# Reading a Nanobody Interface on General Stress Protein 13

The target is general stress protein 13 from Staphylococcus, possibly a single domain of it. The binder is a nanobody, a one-domain antibody fragment that reaches its target mainly through three loops, CDR1 to CDR3.

Target sequence: MNNYKIGQHIKVRVTGIQPYGAFVETPNHTEGLIHISEIMDDYVHNLKKFLSEGQIVKAKILSIDDEGKLNLSLKDNDYFKIMSVRRKNNQY

Starting nanobody: QVQLVESGGGLAKPGGSLRLSCVATGTLFDINAKGWYRQAPGKDRELVAEIFSSGKTYYADSVKGRFTISRDDAKNAVYLQMSDLKSEDTAVYYCNIREFINTGSGPSVKHYWGQGTRVTVSS

Nobody has made or tested any of these nanobodies; every structure, and every gain or loss in binding, is computed. Residues are numbered sequentially along each chain, not by an antibody scheme.

In the starting model, CDR2 and CDR3 do most of the work. In CDR2, Glu50 forms a salt bridge with target Arg13, Phe52 lies against target Thr15, Glu53 and Gly54, Lys56 hydrogen-bonds to target Ser52, and Tyr58 covers target Arg13. In CDR3, Phe100 sits on target Gly16, Gln18 and Phe23, Val109 also meets Phe23, and Pro107 rests on target Tyr20. Arg98 leans on target Thr15, close to the like-charged Arg13. From CDR1, Asn32 hydrogen-bonds to the backbone of target Thr15. This design is the first incumbent.

## CDR3 beside Phe23 and Arg13

The first change is S108F, in CDR3. It would seem that S108F leaves affinity for the target lower, so the starting design stays. Ser108 only grazes target Phe23 and Glu31, and the model cannot place Phe108 reliably. Perhaps the aromatic ring is too bulky for a spot that held a small side chain.

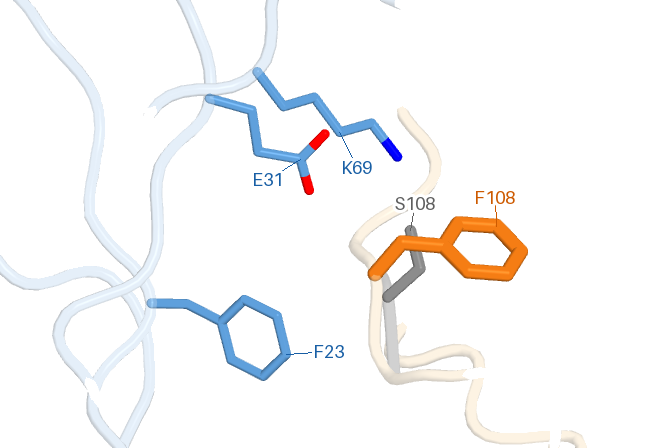
S108F in close-up, with the old side chain in gray, the new one in orange and target Phe23, Glu31 and Lys69 in blue. Only one of the repeated predictions is pictured each time, with dashes for its possible hydrogen bonds; the text counts only contacts that most of the models share.

Next comes R98D, also in CDR3. In terms of binding the target, R98D presumably makes the binder inferior to the incumbent, which is kept. An acid might look attractive near target Arg13, yet Asp98 gets no trustworthy placement. A likely reason is the loss of a long, positive side chain that rested on target Thr15.

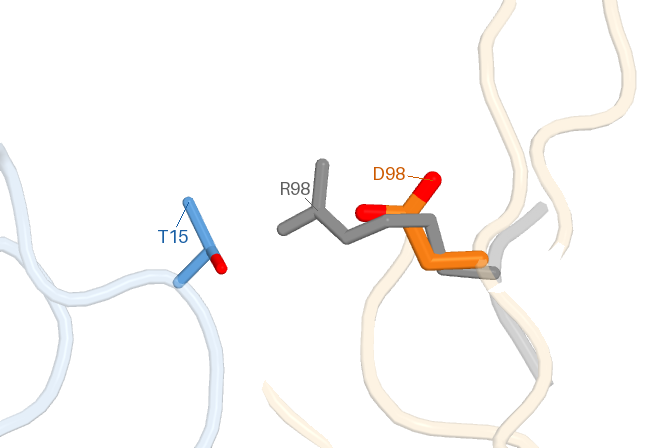
R98D in close-up, with target Thr15.

## CDR1 and CDR3 around the target's strands

One variant combines D30S in CDR1 with R98T, F100L and P107M in CDR3. This four-change variant shows much reduced predicted binding, and the starting design remains the incumbent. Asp30 had only a light contact with target Gln18, while the three CDR3 residues had fuller ones. None of the replacements is placed with confidence. Leu100 is still greasy but has no aromatic ring to set against target Phe23, which may contribute; the blame cannot be divided.

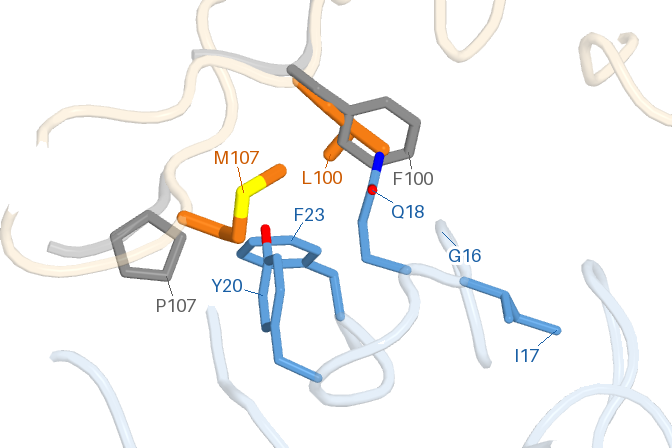
F100L and P107M, laid onto the earlier design's pose, near target Gly16, Ile17, Gln18, Tyr20 and Phe23.

Another set joins D30N in CDR1 to F100R, P107G and H111A in CDR3. Its predicted target affinity versus the incumbent is lower, so nothing carries forward. His111 made only slight contact with target Glu31. Arg100 puts a charge where an aromatic ring met target Phe23, and Gly107 has no side chain to cover target Tyr20. Either could plausibly hurt, but the model offers no dependable contacts to settle it.

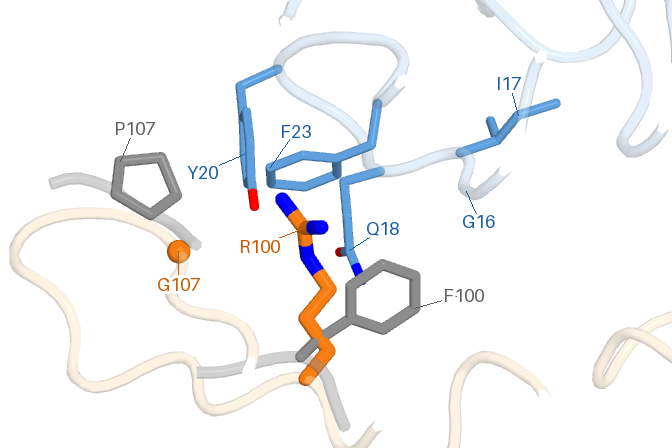
F100R and P107G, laid onto the earlier design's pose, near target Gly16, Ile17, Gln18, Tyr20 and Phe23.

## CDR2 and CDR3 together

Here E50Q and F52Y in CDR2 are paired with F100L and S108W in CDR3. According to the prediction, this variant binds the target far worse than the incumbent, which stands. Gln50 is neutral, so it cannot keep the salt bridge with target Arg13, one possible reason among several. With all four new side chains poorly resolved, F52Y cannot be judged from this company.

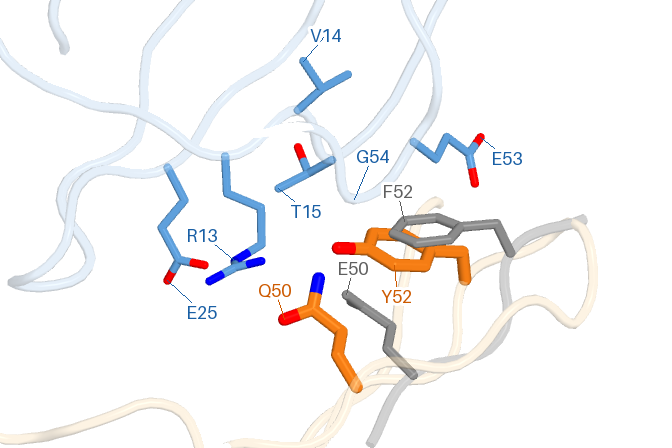
E50Q and F52Y in close-up, with target Arg13, Val14, Thr15, Glu25, Glu53 and Gly54.

The next variant carries D30T in CDR1, Y58R in CDR2, and F100Y and S105D in CDR3. With these in place, the binder is predicted to underperform the incumbent by a wide margin, and the starting design holds. Ser105 had touched target Glu67 only lightly. Arg58 replaces an aromatic cover over target Arg13 with a second positive charge, a plausible source of repulsion. The new contacts are too uncertain to confirm it.

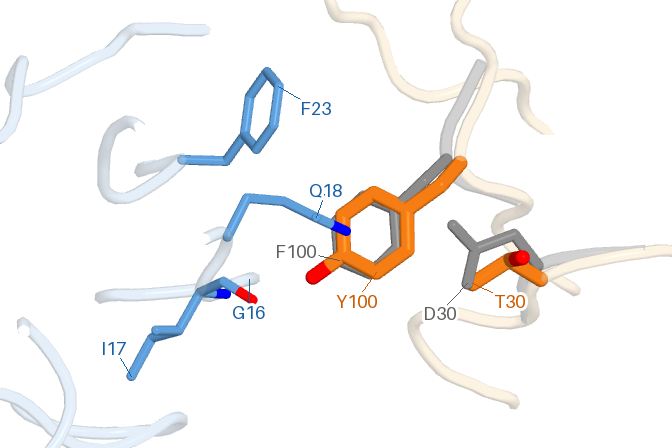
D30T and F100Y, laid onto the earlier design's pose, near target Gly16, Ile17, Gln18 and Phe23.

## CDR2 against Thr15 and Glu53

Now F52Y is tried alone. It would seem that F52Y leaves affinity for the target much higher, and it becomes the new incumbent. Tyr52 keeps the contacts with target Thr15, Glu53 and Gly54 and adds a hydrogen bond to target Arg13. Nearby, the backbone of binder Ser54 now bonds to target Glu53. The likely benefit is a polar group added without giving up the aromatic ring.

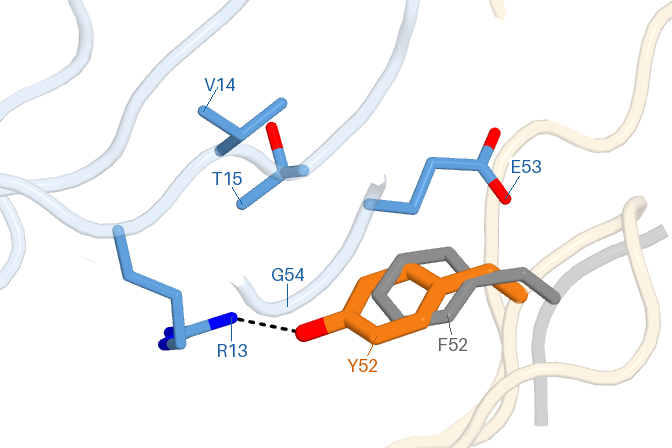
F52Y in close-up, with target Arg13, Val14, Thr15, Glu53 and Gly54.

On that background comes S54F, two positions along CDR2. In terms of binding the target, S54F presumably makes the binder inferior to the incumbent, so Ser54 stays. Phe54 gains contact with target Lys48 and keeps the backbone bond to target Glu53, but the serine side chain's own hydrogen bond to Glu53 is gone. Phenylalanine's side chain cannot replace it, which may outweigh the extra surface.

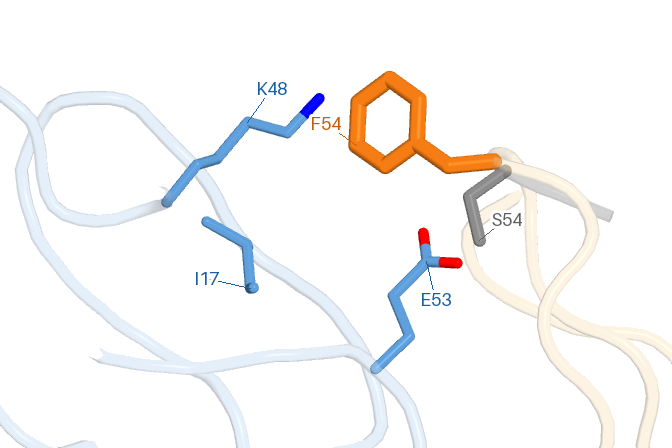
S54F in close-up, with target Ile17, Lys48 and Glu53.

## CDR2 and CDR3 across Arg13 and Tyr20

This set has A33I in CDR1, Y52A and K56R in CDR2, and P107G in CDR3. The variant shows strongly reduced predicted binding, and the F52Y design remains the incumbent. Ala52 has neither the ring that covered target Thr15 nor the hydroxyl that reached target Arg13, a probable part of the loss. Ala33 had only grazed Thr15, and no replacement is placed securely.

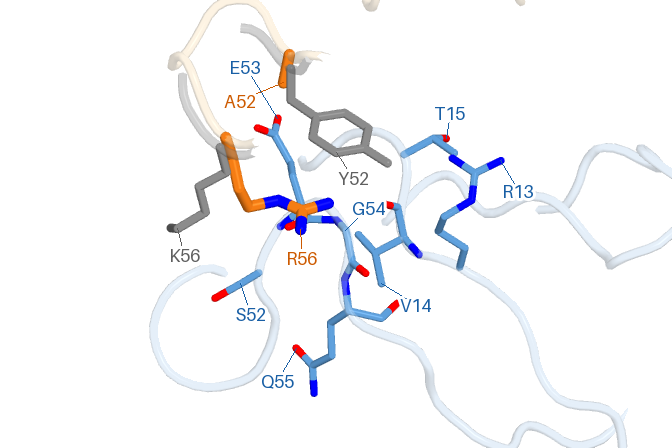
Y52A and K56R, laid onto the earlier design's pose, near target Arg13, Val14, Thr15, Ser52, Glu53, Gly54 and Gln55.

Next, E50Q and K56A in CDR2 join F100Y and P107K in CDR3. Predicted target affinity versus the incumbent is far lower, and the incumbent is unchanged. This time the contacts are visible. Gln50 still hydrogen-bonds to target Arg13 but loses the charge pairing, Tyr100 touches target Gln18 and Phe23, and Lys107 still covers target Tyr20. Elsewhere, binder Arg98 and His111 both lose their bonds to target Glu31. Fewer charged pairings may explain the drop, though no single change can be blamed.

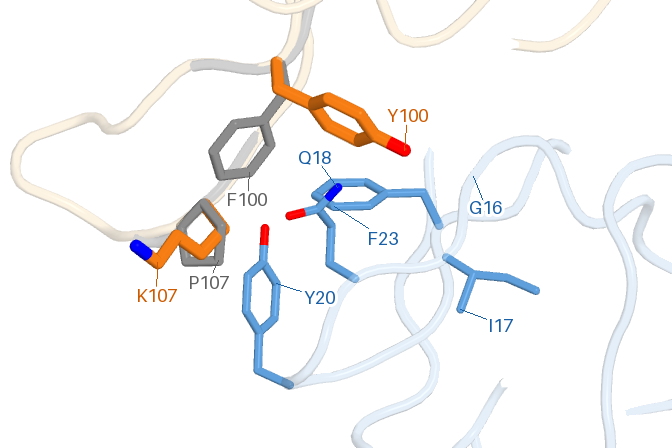
F100Y and P107K in close-up, with target Gly16, Ile17, Gln18, Tyr20 and Phe23.

## CDR2 at positions 58 and 56

Y58R now appears by itself. According to the prediction, the Y58R variant binds the target far worse than the incumbent, so Tyr58 is retained. Tyr58 lies over target Arg13 and Gly54; Arg58 has no reliable placement. Like charges facing each other are the likely problem.

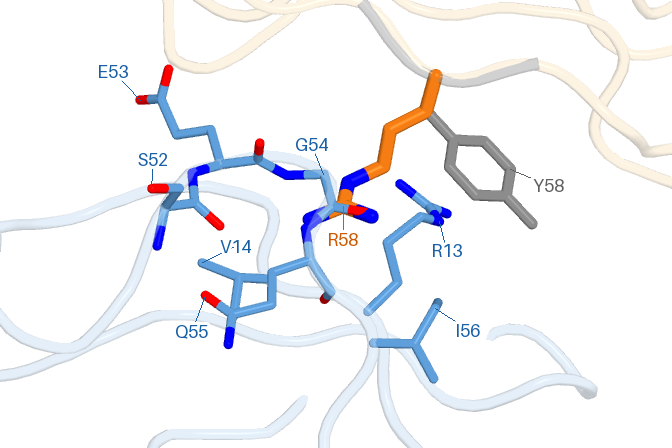
Y58R, laid onto the earlier design's pose, near target Arg13, Val14, Ser52, Glu53, Gly54, Gln55 and Ile56.

The neighboring change is K56G. With K56G in place, the binder is predicted to match the incumbent, and Lys56 is kept. The lysine's contact with target Ser52 disappears, while the backbone of binder Pro107 picks up a hydrogen bond to target Lys69. The lysine side chain probably contributes little here.

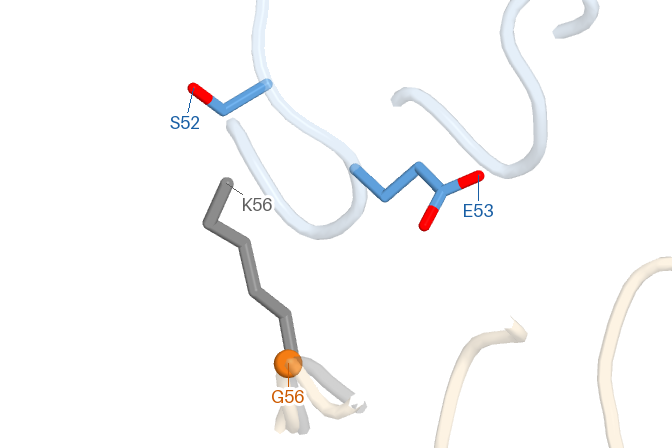
K56G in close-up, with target Ser52 and Glu53.

## CDR2 and CDR3 near the target's acids

The next variant brings Y52F and S54E in CDR2 together with R98A and P107S in CDR3. It would seem that this set leaves affinity for the target much lower, and the incumbent stays. Phe52 gives up the hydroxyl that bonded to target Arg13. Glu54 places a negative charge by target Glu53, and Ala98 cannot form the salt bridges Arg98 makes with target Glu25 and Glu31. Each is a plausible cost, but the pose is too unsure to rank them.

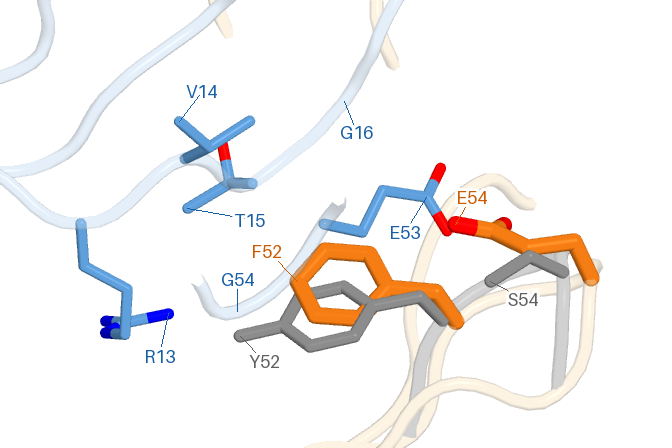
Y52F and S54E, laid onto the earlier design's pose, near target Arg13, Val14, Thr15, Gly16, Glu53 and Gly54.

## CDR1 and CDR3 around Phe23

F29T and N32A in CDR1 are combined with F100Y and V109L in CDR3. In terms of binding the target, this set presumably makes the binder superior to the incumbent, and all four changes carry forward. Position 29 has no steady contact before or after, and Ala32 merely skims target Thr15. Leu109 stays against target Phe23. Tyr100 shows the clearest gain: it reaches target Gly16 and Gln18 as well as Phe23, and hydrogen-bonds to the backbone of Ile17. That may help, but the four changes were not separated.

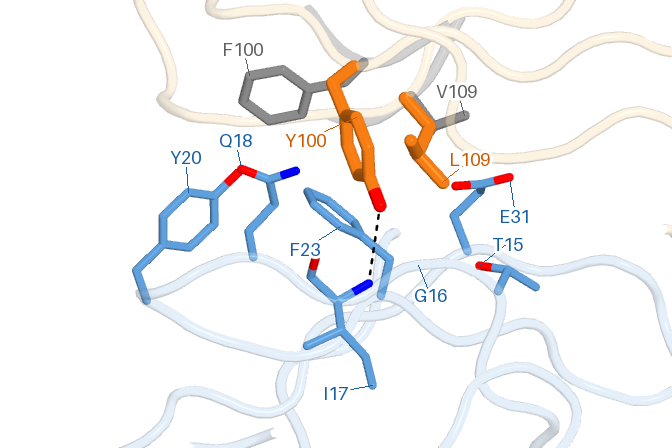
F100Y and V109L in close-up, with target Thr15, Gly16, Ile17, Gln18, Tyr20, Phe23 and Glu31.

## CDR3 between Thr15 and Glu25

R98K starts from that new incumbent. The R98K variant shows improved predicted binding to the target and takes over as incumbent. Lys98 keeps the positive charge, the contact with target Thr15 and the salt bridge with Glu25. It drops the one with Glu31, as does His111 its own contacts there, while binder Ser108 and the backbone of Leu109 now hydrogen-bond to Glu31. That rearrangement may account for the gain, but the contacts do not prove it.

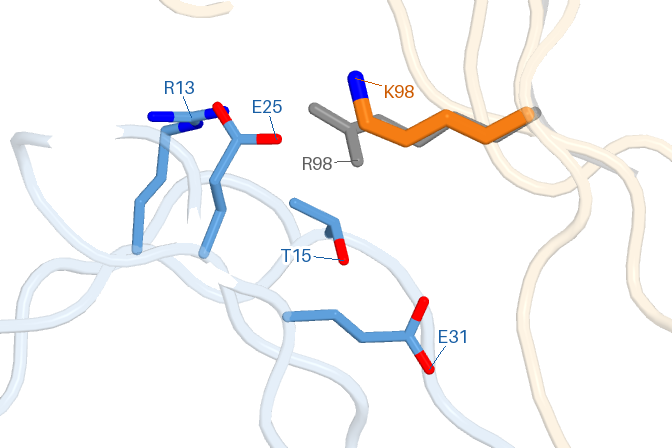
R98K in close-up, with target Arg13, Thr15, Glu25 and Glu31.

The same position then takes K98H. Predicted target affinity versus the incumbent is far lower, so Lys98 remains. His98 still rests on target Thr15 but loses the salt bridge with Glu25. Histidine is shorter and mostly uncharged at neutral pH, a likely reason.

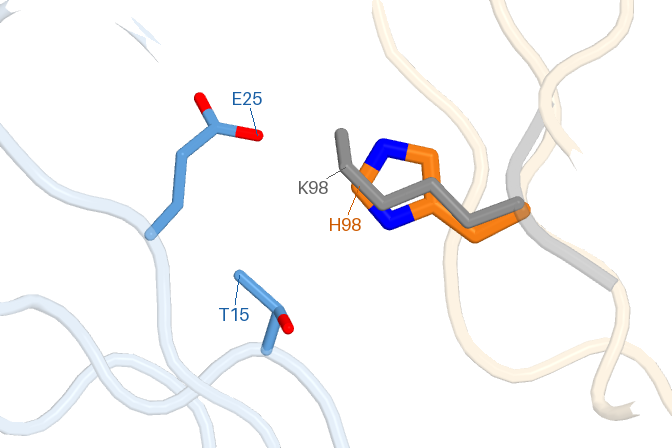
K98H in close-up, with target Thr15 and Glu25.

## The complete interface

The best design overall is the R98K variant, which carries F29T, N32A, F52Y, R98K, F100Y and V109L and is predicted to bind far better than the starting nanobody.

Final nanobody: QVQLVESGGGLAKPGGSLRLSCVATGTLTDIAAKGWYRQAPGKDRELVAEIYSSGKTYYADSVKGRFTISRDDAKNAVYLQMSDLKSEDTAVYYCNIKEYINTGSGPSLKHYWGQGTRVTVSS

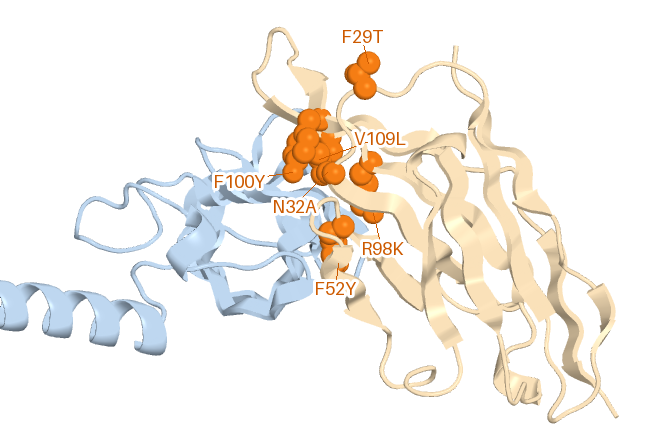
The whole final complex, with the target in pale blue, the binder in pale orange and the side chains that differ from the start as orange spheres.

## What this target wants from a binder

The predictions favor an aromatic, hydroxyl-bearing side chain at binder position 52, where tyrosine covers target Thr15 and bonds to Arg13; F52Y alone gives a large gain. They also favor tyrosine at 58, since arginine there, facing Arg13, is costly on its own.

Position 98 calls for a long, positive side chain near target Glu25. Lysine does better than arginine, while aspartate and histidine both lose ground alone. Small serines suit 54 and 108, where phenylalanine is worse in each case.

Other lessons are looser. Glu50 pairs with target Arg13, and glutamine appears only in losing combinations. Tyrosine at 100 belongs to one winning set and two losing ones, so its value depends on company or remains unproven. Pro107 covers target Tyr20, and every set that replaces it loses, though it is never tested alone. Position 56 looks tolerant, since glycine changes nothing noticeable.

Above all, the predictions favor avoiding extra positive charge against Arg13 at position 58, loss of positive charge at 98, and bulk at the small serine positions.